The target is a ferritin-like diiron domain-containing protein from Gammaproteobacteria.

Target sequence: MNTTFKTLENLLHNAIDIHHRAGLLYRSLATSTTDERCHMLLDEMAGKEDQMATLIKEFAERAQPRILNTYLQYTLEENPEDVIAAAAPEGAVTITEIGELGQKLHSYQIGLMEGALREVASGEACELLQDILQLEKAEGRAFTRRADSVYGM

Starting binder: MEFLEELKEEFDDILDDIVEEHGFDDEEEENLDFLKDIFKDLIANADDEEDEEDLRDFLRFAISFFRVVFPYDYEEAVERLERLADRFLEALRQ

The predicted pose of the binder on its target:
Amino acid sequence: MNTTFKTLENLLHNAIDIHHRAGLLYRSLATSTTDERCHMLLDEMAGKEDQMATLIKEFAERAQPRILNTYLQYTLEENPEDVIAAAAPEGAVTITEIGELGQKLHSYQIGLMEGALREVASGEACELLQDILQLEKAEGRAFTRRADSVYGM
Amino acid sequence: MEFLEELKEEFDDILDDIVEEHGFDDEEEENLDFLKDIFKDLIANADDEEDEEDLRDFLRFAISFFRVVFPYDYEEAVERLERLADRFLEALRQ
């Protein structure tokens, strides 16, 4: 059964949780790799996931309760547990696989926000979701550019 | 590119001025440092219209973040960020 969000607050808490779980995945891979470049990239990715979770949390904590309680009936096509489990590589990871993992999880978060935007009727709730979407897109693009310039991906 | 380095410095200056004027705690400053890092990485090797739109949208997010998270009037900072976006857009067209 796929996850359904009843309110904007539920969606944002889920987005925060996905970022935390992505960070845990990256740290787990970092402890299992013997490649110094892979270790460095995974540590950086985990830190950025934590910072994304913090920024979204700040938005959720400071938003008016009326906006957070906006009803939405948004059912995910893929549950985050399944996406993260499917994305987790088996065995030793290469720098290319790490980059693809990062892009896949960024794309999932972006898709989550885009899907929620299609279901929200309130103007203020749409504006909040658009802000979060723009943050997700910006960090995803920043990741791609940094991966290309620093890690040669 | 010297121009991109000037943009990074101006973004840093805008955020540093806001921190200095209002006094932020350690966690608030970490959030701002992260926004600075995103901005710098976004404009690294920027070269097309999609990059222009992403940067403009990120700056709109940054403005919204200040309005939502910090209950101060950031009108002057907003104007500086908008001018910065305009300069970036002009550079991409050349």
């Amino acid at each position: 059964m796929n996850t359904t969000f009843k309110t904007l607050e539920n969606l944002l808490h889920n987005a925060i949780d996905i970022h935390h779980r992505a960070g845990l995945l990256y740290r787990s891979l970092a402890t299992s790799t013997t490649d110094e470049r892979c270790h460095m990239l995974l540590d950086e990715m985990a830190g950025k996931e934590d910072q994304m979770a913090t920024l979204i949390k700040e938005f959720a904590e400071r938003a008016q309760p009326r906006i957070l309680n906006t009803y939405l009936q948004y059912t995910l096509e893929e549950n985050p547990e399944d996406v993260i489990a499917a994305a987790a590589p088996e065995g030793a990871v290469t720098i290319t696989e790490i980059g693809e993992l990062g892009q896949k999880l960024h794309s999932y978060q972006i898709g989550l926000m885009e899907g929620a935007l299609r279901e929200v009727a309130s103007g203020e709730a749409c504006e909040l979701l658009q802000d979060i979407l723009q943050l997700e897109k910006a960090e995803g693009r920043a990741f791609t550019r940094r991966a290309d310039s620093v890690y040669g991906m | 590119m010297e121009f991109l380095e000037e943009l990074k410095e101006e973004f840093d200056d805008i955020l540093d001025d806001i921190v200095e004027e209002h006094g932020f705690d350690d966690e608030e400053e970490e959030n701002l440092d992260f926004l600075k890092d995103i901005f710098k990485d976004l404009i690294a090797n920027a070269d097309d219209e999609e990059d222009e739109e992403d940067l403009r949208d990120f700056l709109r997010f940054a403005i919204s973040f200040f309005r939502v998270v910090f209950p101060y009037d950031y009108e002057e900072a907003v104007e500086r960020l908008e001018r910065l976006a305009d300069r970036f857009l002009e550079a991409l067209r050349q």

All the structures and binding effects described here were predicted by computer rather than measured in a laboratory.

The first design made two binder mutations, N45G in a loop and L59I in helix 3, where neither original residue had steady contact with the target. It scored above the start and became the running best. The new residues made no steady contact either, although the salt bridge to the target's K48 passed from binder D41 to D37. Glycine may have eased the turn between helices, but the contacts did not explain the gain.

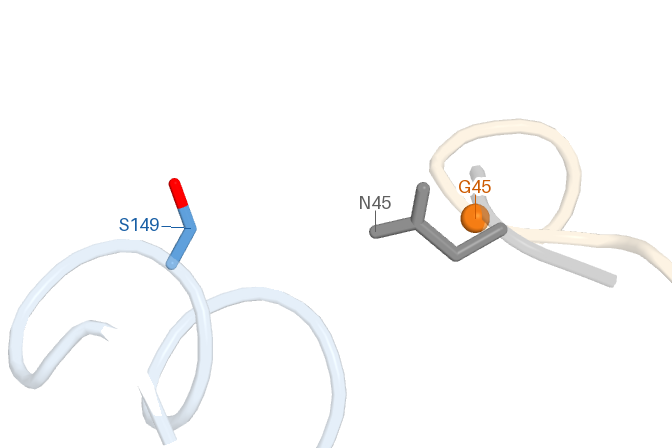
N45G is shown near the target's S149, with the old side chain in gray, the new one in orange and target residues in blue. Here and below, any dashes link polar atoms that lie close in one sampled model; the text counts only contacts that most of the models share.

Next came A44D and D51W. Loop residue A44 had grazed the target's R145, and D51 in helix 3 had formed a salt bridge with it. Predicted affinity fell. Neither replacement kept steady contact, and binder D37 lost its bridge to the target's K48. Leaving R145 without these partners probably contributed.

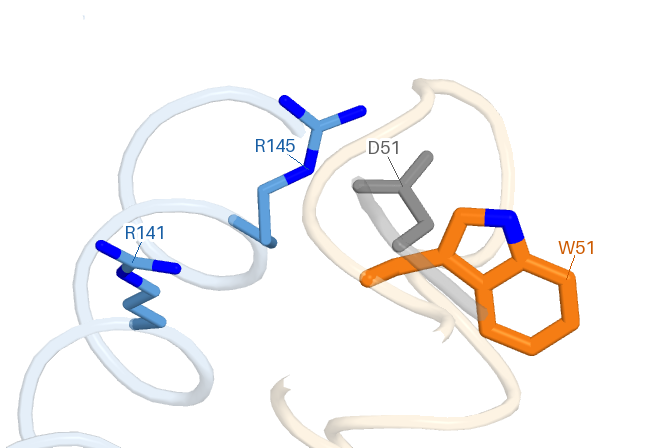
D51W is shown with the target's R141 and R145.

A44P was then paired with I38F, in helix 2, where the isoleucine had rested against the target's A138. The predicted effect was strongly negative, and no reliable binding arrangement emerged. A phenyl ring may have been too bulky for that spot, or proline may have strained the loop.

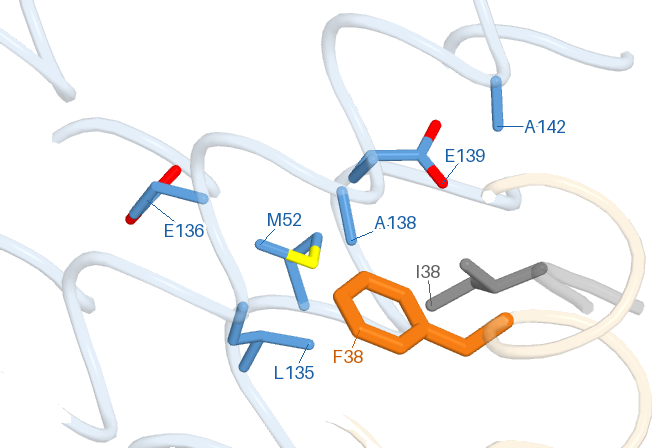
I38F, superimposed on the earlier design's pose, is shown among the target's M52, L135, A138, E139 and A142.

Another design combined L35W, L42Q, A44W and S64H. L35 and A44 had brushed the target's L55 and R145, respectively, and S64 had hydrogen-bonded to its D131. L42 had lain against the target's A138, R141 and A142, with a backbone hydrogen bond to R145. This design scored far below the running best and could not be placed with confidence. Swapping a well-packed leucine for polar glutamine was one plausible cause among several.

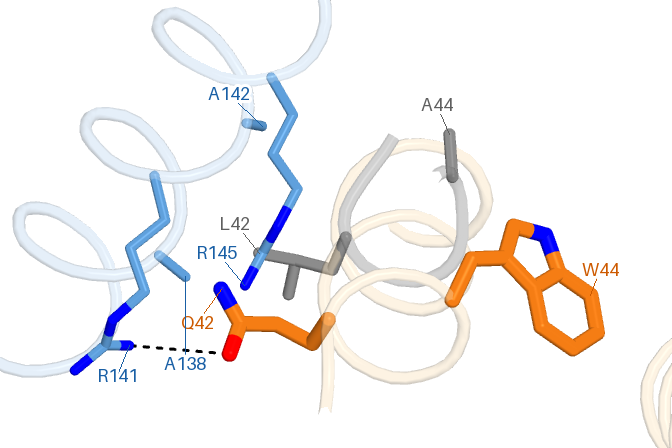
L42Q and A44W are shown with the target's A138, R141, A142 and R145.

L35Q and D51Q replaced the leucine that skimmed the target's L55 and the aspartate paired with its R145. The predicted effect was negative. Both glutamines touched those partners only lightly, and binder L42 slipped off the target's R141. The lost salt bridge may have mattered, as may putting a polar group at a hydrophobic position.

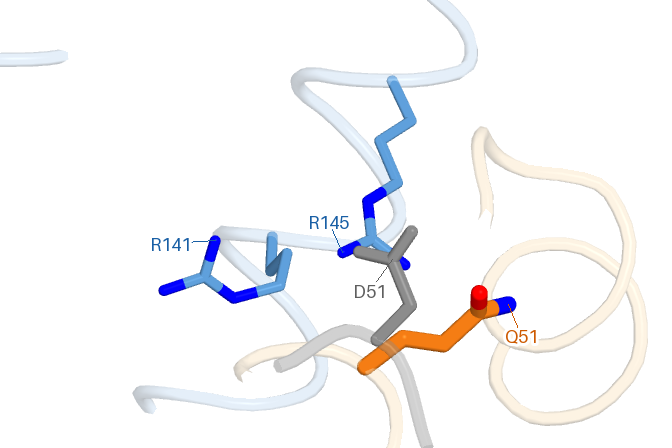
D51Q is shown beside the target's R141 and R145.

L35F and L42H revisited the light contact with the target's L55 and the leucine seated on its A138, R141 and A142. Predicted affinity fell sharply. The pose shifted, F35 had no steady contact, and H42 only grazed the target's R141, without the backbone bond to R145. The rigid rings may have fitted poorly where leucines had sat.

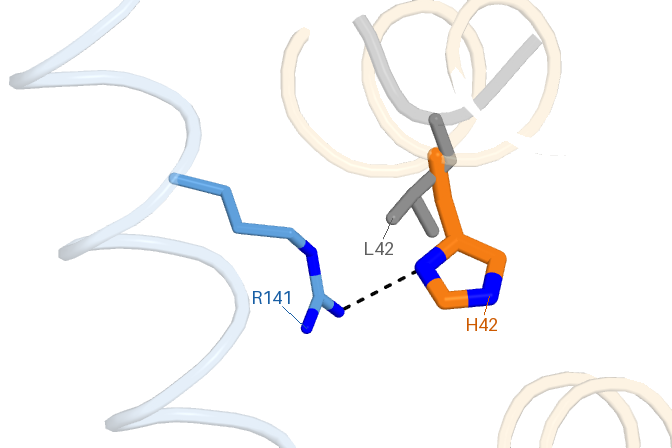
L42H is shown near the target's R141, with the earlier binder superimposed on this design's pose.

F70K altered a loop residue with no steady target contact. The design scored level with the running best and was not kept. The lysine also stayed clear of the target, and although binder V68 gained contact with the target's R62, position 70 seemed to matter little.

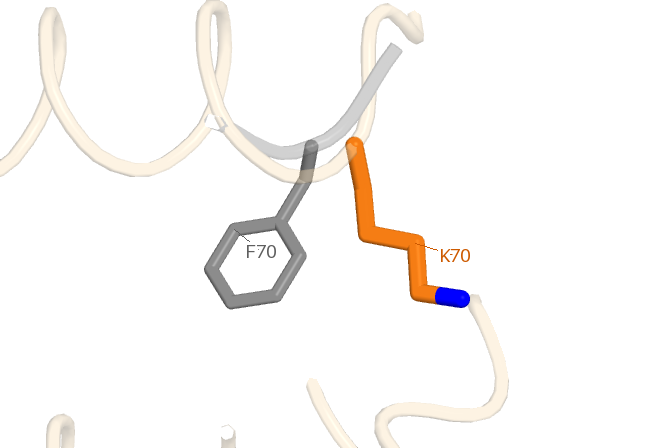
F70K is shown with no target residue close enough to draw.

D51S, on its own, replaced the aspartate that bridged to the target's R145. Predicted affinity was essentially unchanged, and the running best stayed. Serine hydrogen-bonded to the same arginine, so the charge appeared dispensable. Unlike tryptophan and glutamine, this small polar side chain preserved a bond to R145, though those two had come with other mutations.

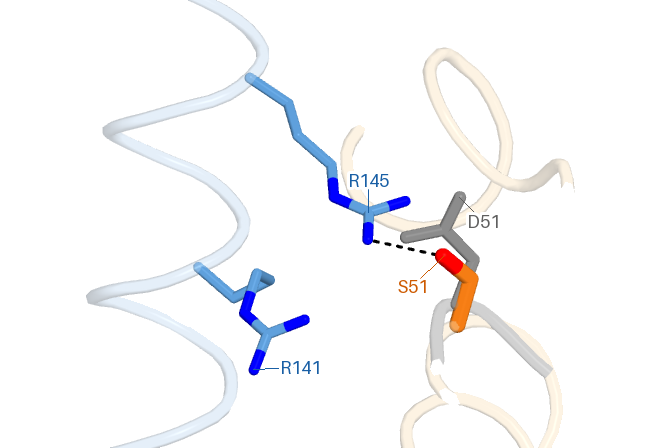
D51S is shown alongside the target's R141 and R145.

E27Y, F34R, L42Y and E50Q came together. E27 had touched the target's T54 near the like-charged E58, and F34 had covered its K48, Q51, M52, L55 and E139. L42 had occupied the patch around the target's A138, and E50 had bridged to its R141. The predicted effect was heavily negative. The binder took a different pose, with Y27 and R34 engaging the target's E44, R34 also touching its M40, and Y42 and Q50 out of steady contact. Losing two hydrophobic anchors probably undermined the original fit.

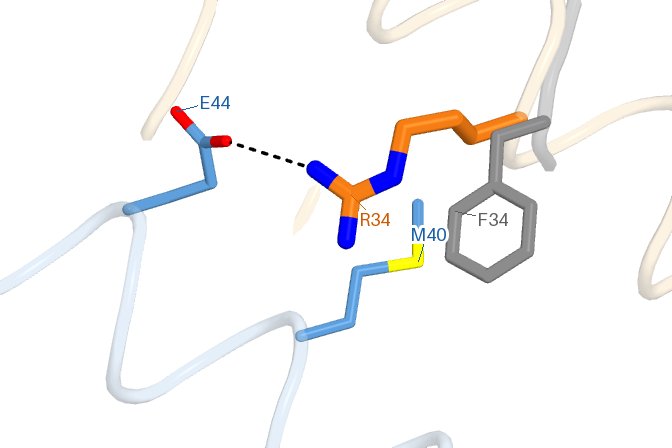
F34R is shown with the target's M40 and E44, the earlier binder being superimposed on this design's pose.

The next design carried E50Q, F58I, F61Y and V69W, all in helix 3. On the target, E50 had paired with R141, F58 had touched A138, F61 had contacted F59, D131 and L135, and V69 had met E58 and R62. It scored far below the running best. Q50 lost its salt bridge, W69 lost a backbone bond to the target's R62, and I58 kept its contact. Y61 now lay against the target's Q134 and L135, and both it and binder F65 left the target's F59. Weaker aromatic packing was a likely contributor.

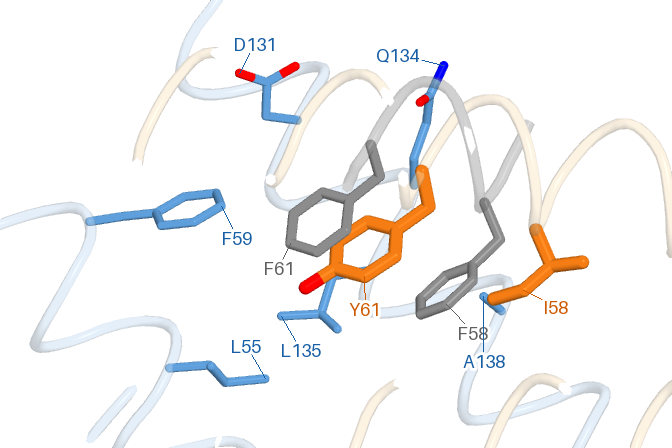
F61Y and F58I are shown with the target's L55, F59, D131, Q134, L135 and A138.

E27T, F66V and L89R followed. Only E27 had steadily touched the target, at T54 and close to the negative E58. Predicted affinity rose, and all three mutations entered the running best. T27 lightly touched the same pair, V66 and R89 had no steady contact, and binder F61 reached the target's L55. Relief of charge repulsion may have helped, although binder E28 now approached that same E58. The gain came despite losing the bridge from binder D37 to the target's K48.

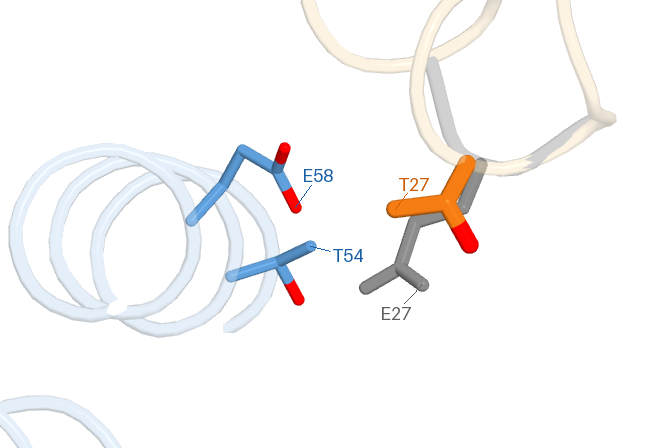
E27T is shown beside the target's T54 and E58.

N31H changed a single helix 2 residue that had sat against the target's L55. Predicted affinity dropped steeply. Histidine contacted the target's T54 instead, and farther along the helix, I38 and D41 lost the target's E139 and R146, respectively. The larger ring probably kept the helix from seating closely.

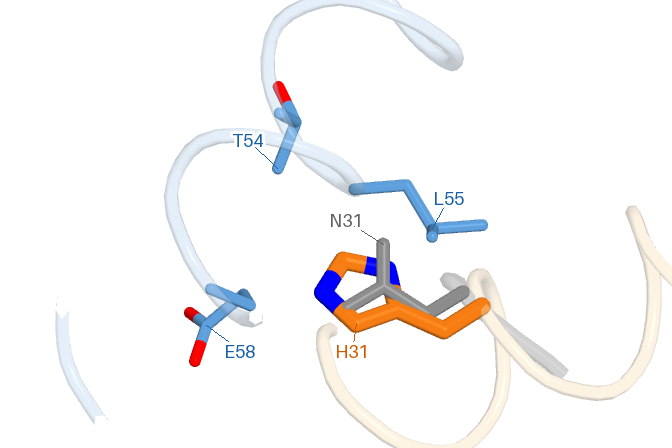
N31H is shown with the target's T54, L55 and E58.

F34H, also made alone, replaced the ring then lying on the target's Q51, M52 and L55. The result scored well below the running best, by a large margin. Histidine lost the target's M52, and binder I38 came away from the target's A138 and E139. A new bridge from binder D41 to the target's K48 did not compensate. This site apparently needed a more hydrophobic side chain.

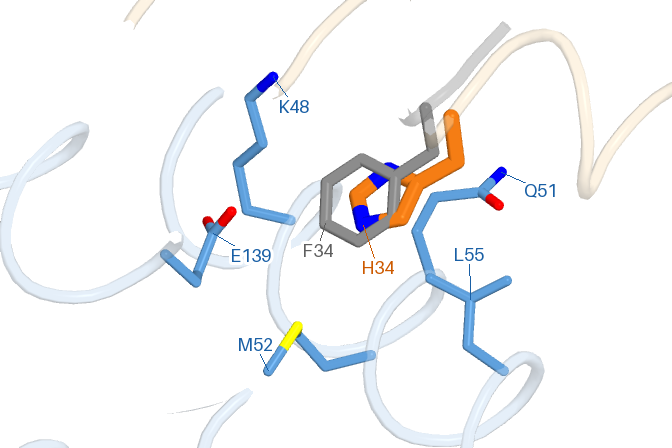
F34H is shown among the target's K48, Q51, M52, L55 and E139.

R93E reversed a charge in helix 4, at a position without steady target contact. The predicted effect was positive, and this became the running best. The glutamate made no steady contact either. Long-range attraction to the arginine-rich target surface was possible, but the contacts offered no explanation.

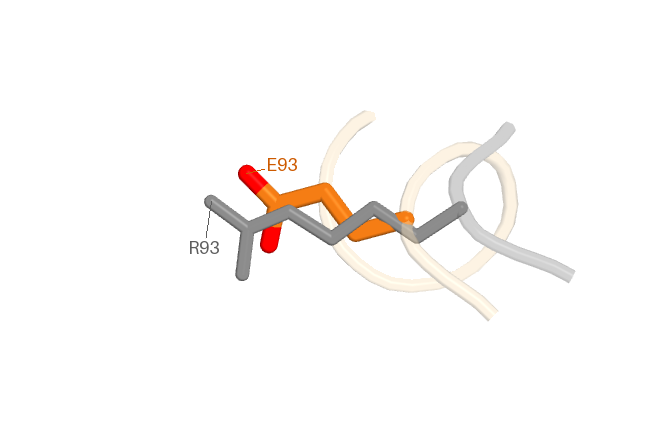
R93E is shown without any target residue in drawing range.

Then came E28D, D41E, F61Y and V69I. On the target, E28 had bridged to R62 near E58, D41 had touched A142 and R146, F61 had contacted L55, F59, D131 and L135, and V69 had grazed E58 and R62. Predicted affinity fell a long way. Both acids kept their contacts and I69 gained a backbone bond to the target's R62, but Y61 lost the target's L55. Tyrosine's hydroxyl may have suited this largely hydrophobic site poorly, although F61Y was never tested alone.

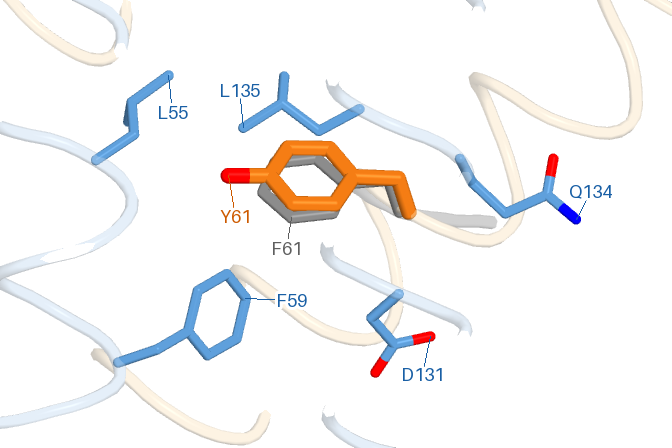
F61Y is shown with the target's L55, F59, D131, Q134 and L135.

F34N, L35Y, F61L and S64Y were combined next. Both phenylalanines and L35 had converged on the target's L55, with F34 also reaching its M52 and F61 its F59 and L135, while S64 had bonded to its D131. The design scored far below the running best, with no dependable pose. Changing so much of the hydrophobic center, especially to polar asparagine, probably removed too much packing.

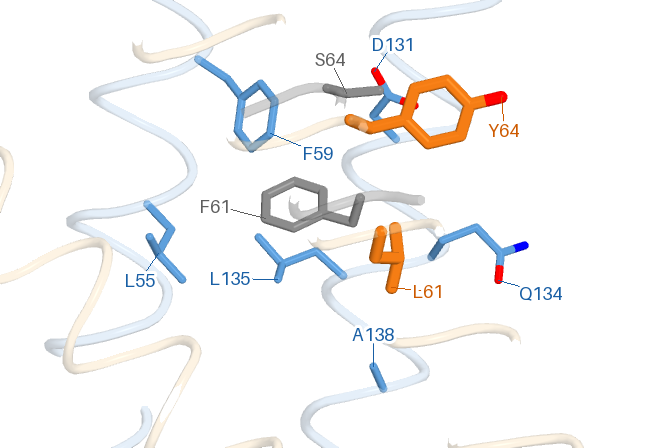
F61L and S64Y are shown with the target's L55, F59, D131, Q134, L135 and A138.

F39A in helix 2 and P71K in a loop replaced residues with no steady target contact. The predicted effect was strongly negative. K71 did gain contact with the target's R62, including a hydrogen bond to its backbone, while A39 made none. The interface did not explain the loss; the phenylalanine or the proline may have supported the binder's own fold.

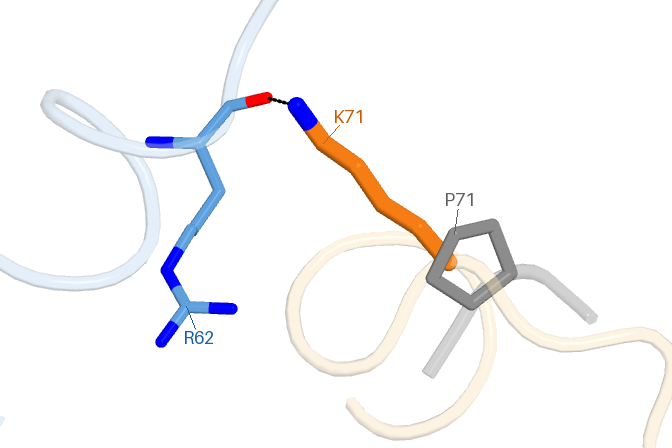
P71K is shown next to the target's R62.

Another design introduced F34L, F65Y, V68S and V69L. On the target, F34 had covered K48, Q51, M52 and L55, F65 had touched L55 and F59, V68 had met F59 and R62, and V69 had grazed E58 and R62. Predicted affinity rose, making this the running best. L34 and Y65 kept their predecessors' contacts, S68 added hydrogen bonds to the target's R62, and L69 rested against that arginine. Binder D37 regained its bridge to the target's K48, and D41 made a backbone bond to the target's R145. Preserved packing with added polar bonds could explain the gain, though no single mutation could be credited.

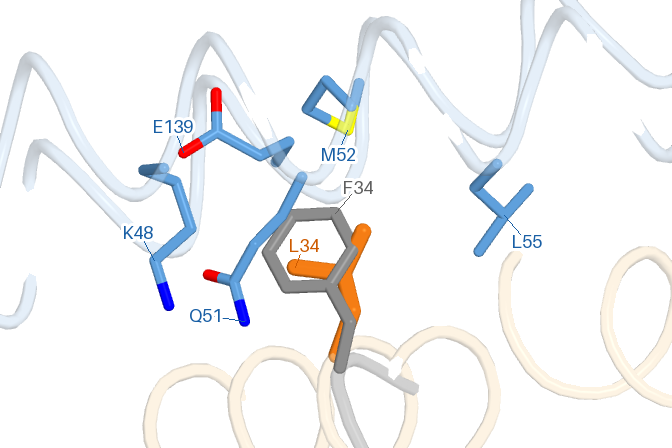
F34L is shown among the target's K48, Q51, M52, L55 and E139.

That design was the best overall. It scored far above the start, had a confidently predicted interface, and carried E27T, F34L, N45G, L59I, F65Y, F66V, V68S, V69L, L89R and R93E.

Final binder: MEFLEELKEEFDDILDDIVEEHGFDDTEEENLDLLKDIFKDLIAGADDEEDEEDLRDFIRFAISYVRSLFPYDYEEAVERLERLADRFREALEQ

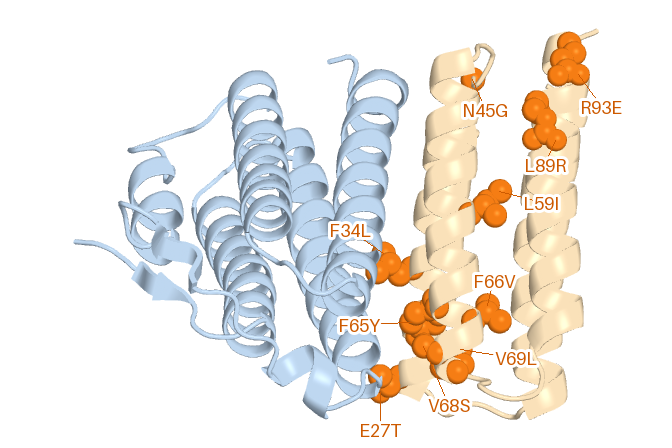
The final complex is shown with the target in pale blue, the binder in pale orange and the side chains that differ from the start as orange spheres.

The predictions favored a hydrophobic center supplied by binder helices 2 and 3. Against the target's M52, L55, F59 and L135, that meant leucine or phenylalanine at binder position 34, leucine at 35, phenylalanine at 61, and phenylalanine or tyrosine at 65. Binder I38, L42 and F58 covered the area around the target's A138 and A142, and the compact N31 was preferred to histidine beside its L55.

Around that center, the favored designs offered polar partners: binder E50 and D54 for the target's R141, aspartate or serine at 51 for its R145, and serines at 64 and 68 for its D131 and R62. They placed a neutral residue at 27, near the target's E58. The clearest things to avoid were histidines at 31 and 34, each tested alone. Evidence from combined mutations also weighed against bulky or polar replacements at 35 and 42, phenylalanine at 38, tyrosine at 61, and giving up F39 and P71 together.